# Mutating a minibinder against an archaeal HTH arsR-type domain-containing protein

Target sequence: MIRMLKEAYHPNAFLSDLRNIRLGLTARTKILNFLEEKSQADAKTIAKGTGLHYGVVIHHLKLLEAEKIVERKGKRPHVWLLTGLGQKRLKY

Starting binder: QSKLSKEEKKKELKKIIEAFDAFDKQFKKFYDKDDEDDEAIEKIIKQSIQEFLKNGLLSDDGLSYNEQEEYVMDKFDFVYILKKQQ

Predicted starting complex, target first:
Amino acid sequence: MIRMLKEAYHPNAFLSDLRNIRLGLTARTKILNFLEEKSQADAKTIAKGTGLHYGVVIHHLKLLEAEKIVERKGKRPHVWLLTGLGQKRLKY
Amino acid sequence: QSKLSKEEKKKELKKIIEAFDAFDKQFKKFYDKDDEDDEAIEKIIKQSIQEFLKNGLLSDDGLSYNEQEEYVMDKFDFVYILKKQQ
């Protein structure tokens, strides 16, 4: 069941500390696109909206957080949102 | 590499599915409680990596911890996609 994914990858899905393999890029792209559309969401909502497993979503959110692309607010459950850095992909 | 691998690939996939089921079960607890405990989550991820190493699904030769984690999570995403198609 391995197929080439047709959708373009989000520029911020490419992380500097990883090899950025295809399924990881796809997953991070879905999460980033979802957060761009919804502004903010908890991980449960992100998982539902992206079709990704909750634990996989948490894994990617923590990777994006480590590179300061996303951040979380509040008490548990955390609300995840793009940082200013995470919002910059077309500037000027 | 692939000439005797059909049976070996089936065995490997079965082990990956079993590891995913354990991972999934652990995360159901956090999903139900809305509790994003960073230390507990990291422990689950480490356990999944150790399961892959133990079962020969992953070699620790030349891979950093982050690379091992990414490999495991990629396999779990793949298994999740398969399970959703059933």
């Amino acid at each position: 069941m391995i197929r080439m994914l047709k959708e373009a990858y989000h520029p911020n899905a490419f992380l500097s500390d990883l090899r950025n393999i295809r399924l990881g890029l796809t997953a991070r792209t879905k999460i980033l696109n979802f957060l761009e559309e919804k502004s903010q969401a908890d991980a449960k909502t992100i998982a539902k909206g992206t079709g990704l497993h909750y634990g996989v979503v948490i894994h990617h959110l923590k990777l994006l957080e480590a590179e300061k692309i996303v951040e979380r607010k509040g008490k548990r459950p955390h609300v995840w949102l793009l940082t200013g850095l995470g919002q910059k992909r077309l500037k000027y | 590499q692939s000439k005797l691998s059909k049976e070996e690939k089936k065995k490997e996939l079965k082990k990956i599915i079993e590891a995913f089921d354990a991972f999934d079960k652990q995360f159901k607890k956090f999903y139900d409680k809305d509790d994003e405990d960073d230390e507990a989550i990291e422990k689950i991820i480490k356990q999944s990596i150790q399961e892959f190493l133990k079962n020969g699904l992953l070699s620790d030769d030349g891979l950093s911890y982050n690379e091992q984690e990414e490999y495991v999570m990629d396999k779990f995403d793949f298994v999740y996609i398969l399970k959703k198609q059933q």

All structures and binding effects described here were predicted by computation, not measured.

## 1. D38->A + E69->G

Binder D38, in helix 2, formed a salt bridge with target R72, and E69, in helix 3, hydrogen-bonded to target H59. The variant was predicted to be strongly destabilizing for binding, and the starting design remained the parent. No reliable binding pose emerged. Losing the polar contacts may have been responsible, and glycine may also have weakened helix 3.

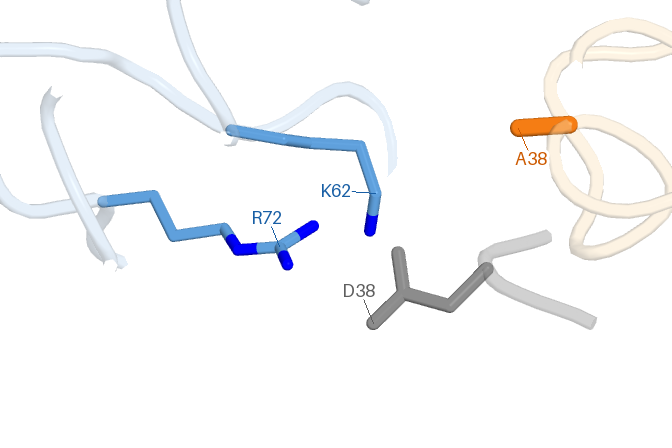
D38->A overlaid on the parent's pose near target K62 and R72, with the old side chain gray, the new one orange and target residues blue. These views use one predicted model apiece and draw its polar contacts as dashes; a bond that most other predictions lack is treated as absent in the text.

## 2. D38->H + E67->R

Binder D38 and E67 formed salt bridges with target R72 and R19, respectively. Predicted affinity turned out lower, so the parent stayed. H38 hydrogen-bonded to target R72 and touched W80, but R67 put positive charge beside target R19, and binder E70 lost its bridge to target R28. Poorer charge matching was a likely cause.

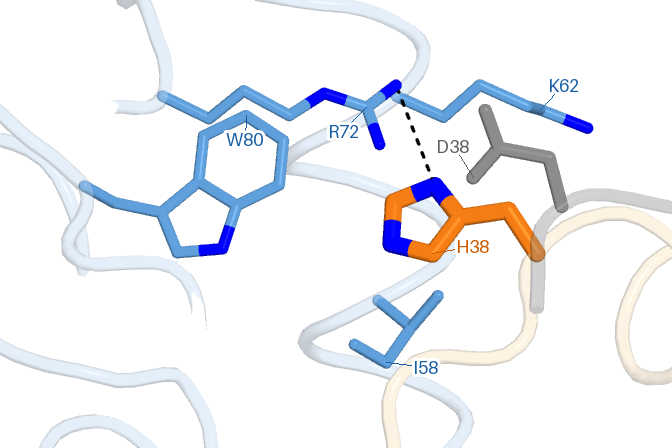
D38->H with target I58, K62, R72 and W80.

## 3. F27->M + E70->N

Binder F27, in helix 1, lay against target H53, Y54 and G55, while E70, in helix 3, touched target L18 and paired with R28. In this binder, the mutations boosted predicted binding, and the variant became the parent. M27 retained target H53 and Y54, and N70 kept target L18 while adding a hydrogen bond to H59. That bond or methionine's flexibility may have outweighed the lost bridges to target R28 and R19.

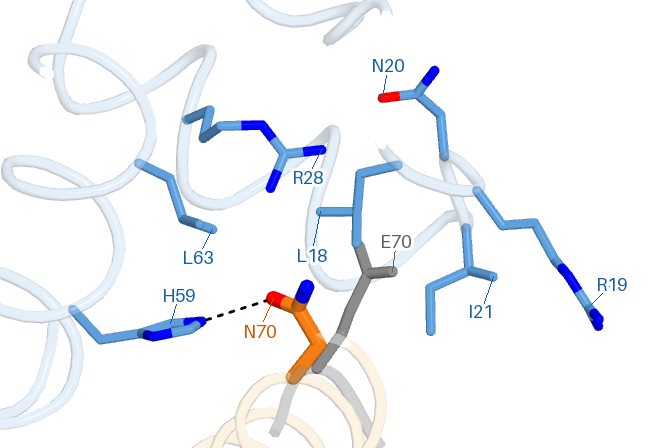
E70->N with target L18, R28 and H59.

## 4. F30->I + I45->F

Binder F30, in helix 1, only grazed target Y54, and I45, in helix 2, made no lasting contact. Modelled recognition of the target was better, and both mutations were carried forward. I30 settled against target Y54, and F45 reached target I58 and H59. Better hydrophobic burial probably helped, though neither mutation was tested alone.

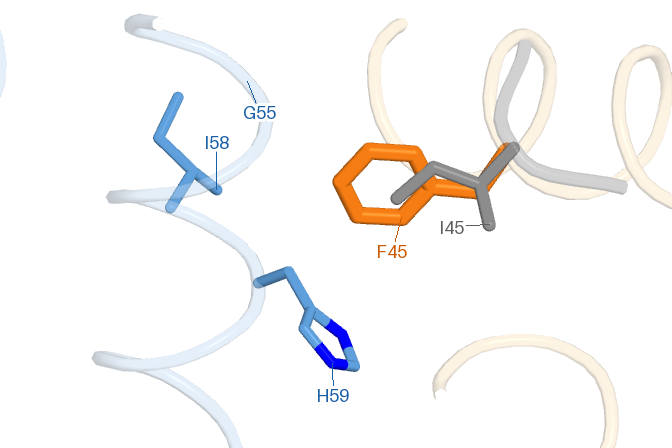
I45->F with target G55, I58 and H59.

## 5. Y31->E + Y80->F

Binder Y31 rested against target K44 and Y54, with a backbone hydrogen bond to K44, and Y80 covered target L52 and H53. Under these mutations, computed affinity held about steady, and the parent was kept. Both replacements preserved those contacts, suggesting that neither tyrosine hydroxyl was essential.

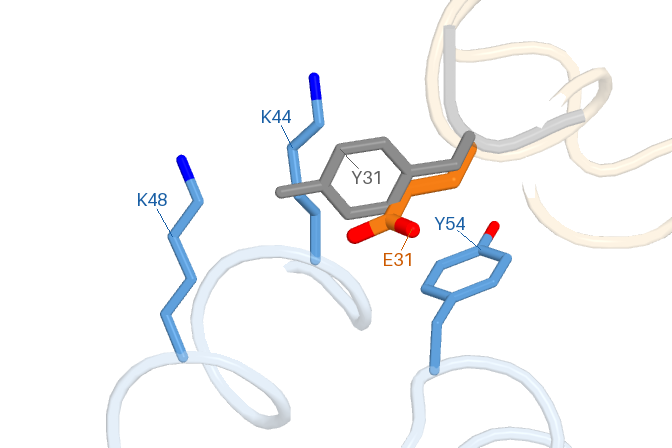
Y31->E with target K44, K48 and Y54.

## 6. N70->V + Y80->H

Binder N70 touched target L18 and hydrogen-bonded to H59, while Y80 lay over target L52 and H53. The predicted grip neither tightened nor loosened appreciably, leaving the parent in place. V70 only brushed the target, whereas H80 kept the ring contacts and added hydrogen bonds to the target backbone at G51 and H53. Gain and loss may have cancelled.

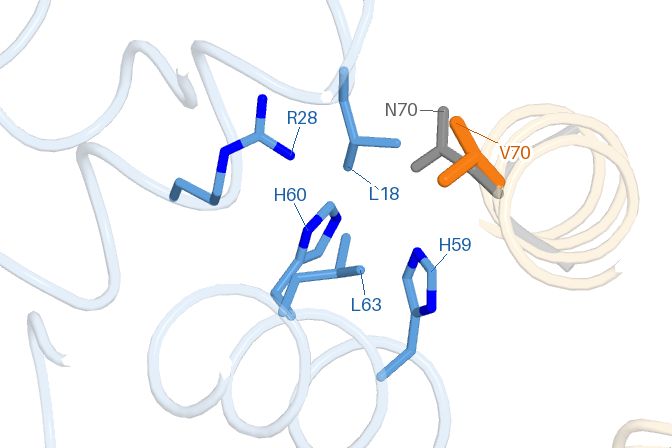
N70->V with target L18, H59 and L63.

## 7. D34->N + D74->K

Binder loop residue D34 paired with target K44 and touched P77, but sat near the target's negative D42. Binder D74 contacted target I21. The predicted verdict was roughly neutral for binding, and the parent stayed. N34 hydrogen-bonded to target D42, plausibly trading a salt bridge for relief from repulsion. K74 still touched target I21, a contact apparently indifferent to charge.

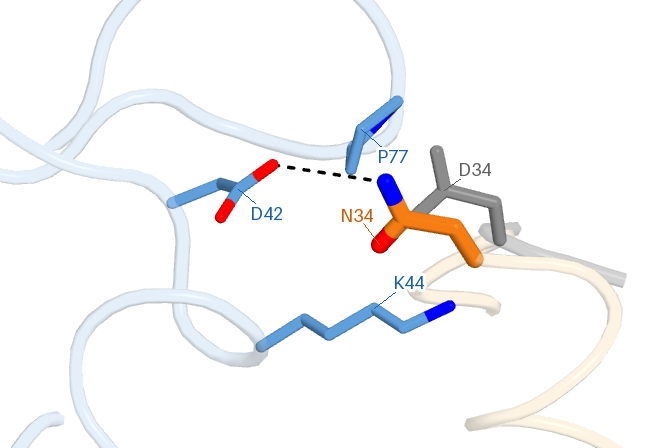
D34->N with target D42, K44 and P77.

## 8. F45->E + E69->R

Binder F45 leaned on target I58 and H59, and E69 hydrogen-bonded to the same histidine. Predicted affinity turned out essentially unchanged, and neither mutation was kept. E45 formed a salt bridge with target K62, while R69 preserved the histidine bond but brought positive charge near that lysine. The bridge may have offset this repulsion and the lost ring.

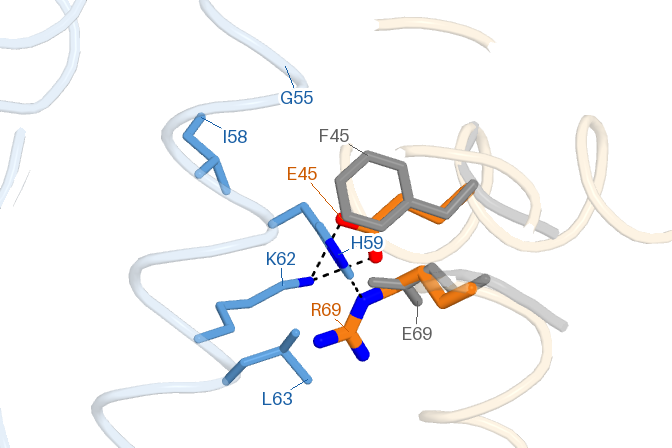
F45->E + E69->R with target I58, H59 and K62.

## 9. D34->V + E69->N

Binder D34 sat among target D42, K44 and P77, and E69 bonded to target H59. The mutations did not appreciably alter predicted binding, so the parent remained. V34 kept only target P77, shedding attraction and repulsion together. N69 still hydrogen-bonded to target H59, suggesting that this bond mattered more than the charge.

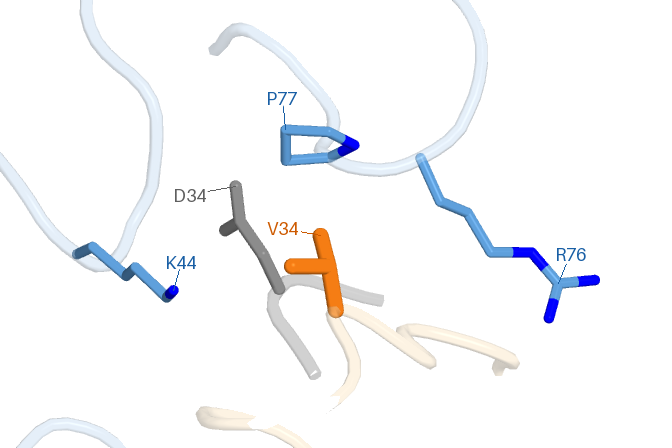
D34->V with target K44, R76 and P77.

## 10. M27->N + K84->Y

Binder M27 lay across target H53, Y54 and G55, and K84, late in helix 3, hydrogen-bonded to the backbone of target G51. Modelled recognition was far poorer, and the variant was dropped. Neither new residue held a contact, the pose shifted, and binder I30 left target Y54. Asparagine was perhaps too short and polar for this patch, although losing the lysine's bond could also have contributed.

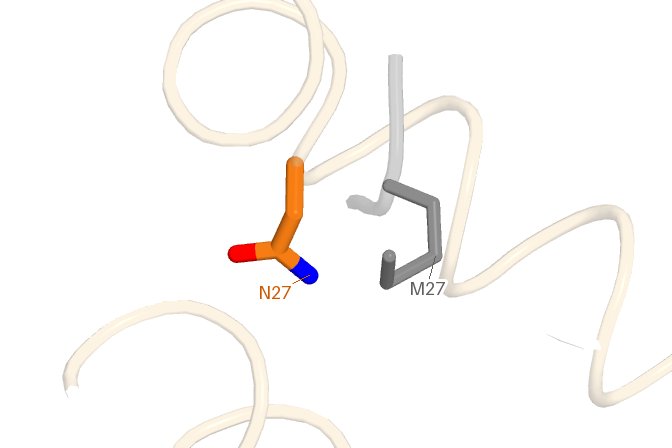
M27->N, with the parent overlaid on the variant's pose.

## 11. D34->H + D37->R

In the binder loop, D34 and D37 formed salt bridges with target K44 and R76, respectively. Under these mutations, predicted affinity stayed about level, and the parent was retained. H34 hydrogen-bonded to target K44, while R37 found no stable partner. New contacts between binder E36 and target Y54 may have compensated, or the bridges may have contributed little.

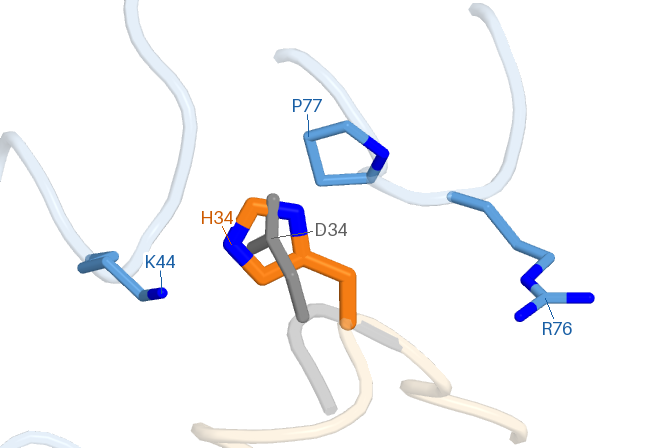
D34->H with target K44, R76 and P77.

## 12. F20->T + Y31->Q

In binder helix 1, F20 touched target H53, and Y31 met target K44 and Y54. The variant's predicted grip loosened, so the parent stayed. Q31 preserved the tyrosine's contacts, but T20 and binder M27 were both out of contact with target H53. Since position 31 had also accepted glutamate, losing the F20 ring was the likelier cause.

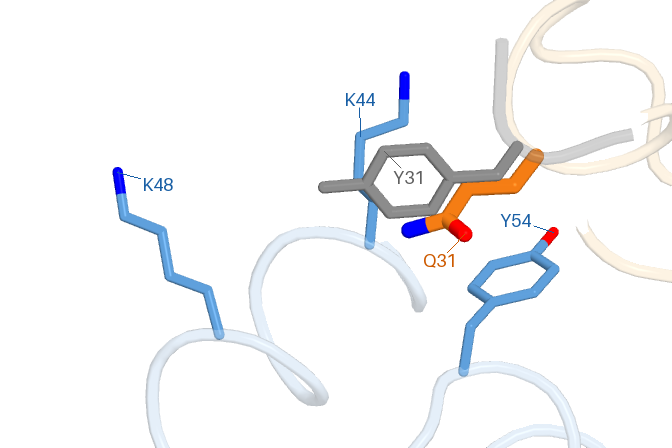
Y31->Q with target K44, K48 and Y54.

## 13. E36->P + Y80->P

Binder loop residue E36 touched target P77 and hydrogen-bonded to the backbone of H78, while Y80 covered target L52 and H53. The pair was computed to be strongly destabilizing for binding and was discarded. P36 merely skimmed target R76, and P80 had no lasting contact. Beyond removing those interactions, proline may have distorted the loop or helix 3, since it restricts the backbone and lacks an amide hydrogen.

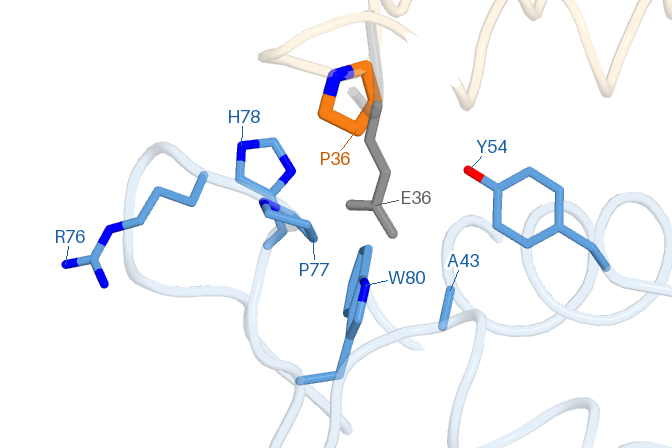
E36->P with target R76, P77 and H78.

## 14. D34->V + E36->N

Binder D34 paired with target K44, E36 bonded to the backbone of target H78, and both touched target P77. Predicted affinity turned out far lower, and the parent stayed. The binder could not be placed reliably, so no new contacts could explain the result. Because D34->V was tolerated in variant 9, suspicion fell on the shorter, uncharged N36, or on removing both loop charges together.

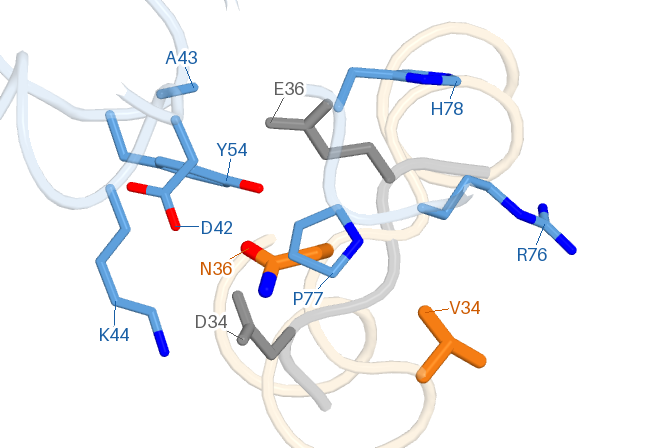
D34->V + E36->N overlaid on the parent's pose, with target K44, P77 and H78.

## 15. F78->P + Y80->R

In binder helix 3, F78 lightly brushed target L23, and Y80 rested on target L52 and H53. The mutations reduced predicted binding and were not kept. P78 still grazed target L23, and R80 retained target H53 but lost L52. R80 also bonded to the backbone of target G51, while binder K84 lost its bond there. A helix disturbed by proline, the missing ring at 80, or both could explain the decline.

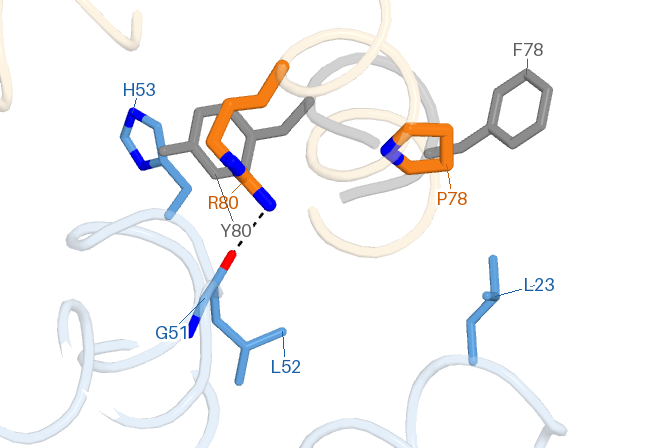
F78->P + Y80->R with target L23, G51, L52 and H53.

## 16. F45->L + E69->R

Binder F45 contacted target I58 and H59, and E69 hydrogen-bonded to that histidine. Modelled recognition was intact, at about the parent's level, and the parent was retained. L45 made no persistent contact, while R69 bonded to target H59 as before and also reached its backbone. Either the F45 ring was dispensable or R69 compensated for it, here and in variant 8.

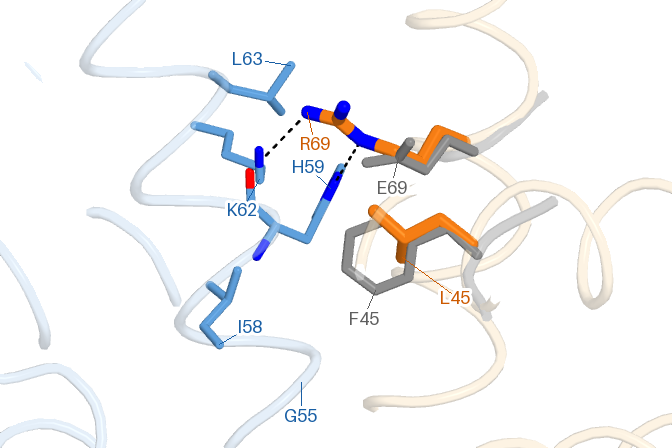
F45->L + E69->R with target I58, H59 and K62.

## The final design and what the target wanted

The best design was variant 4, carrying F27->M + F30->I + I45->F + E70->N. It was predicted to bind far better than the start, with a confidently modelled interface.

Final binder: QSKLSKEEKKKELKKIIEAFDAFDKQMKKIYDKDDEDDEAIEKIFKQSIQEFLKNGLLSDDGLSYNEQENYVMDKFDFVYILKKQQ

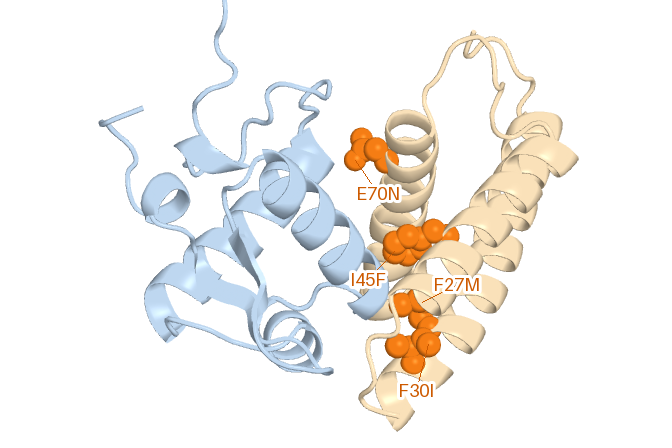
The final complex, with the target pale blue, the binder pale orange and side chains that differ from the start as orange spheres.

The predictions favored hydrophobic and aromatic cover over target L52 through G55, supplied by binder F20, F23, M27, I30 and a ring at 80, where tyrosine, phenylalanine and histidine all served. They also favored an acidic binder stretch, with E36 reaching the backbone of target H78 and D38 pairing with target R72. Around target H59, the best binder placed F45, N70 and a hydrogen-bonding side chain at 69, whose charge seemed unimportant. Binder positions 31, 34, 37, 45, 70 and 74 tolerated some further change.

Mutations came in pairs, so individual blame remained an inference. Still, the predictions argued against small polar residues at binder positions 20 and 27, shortening E36, removing the contacts of D38 or K84, positive charge facing target R19, and proline or glycine in helix 3.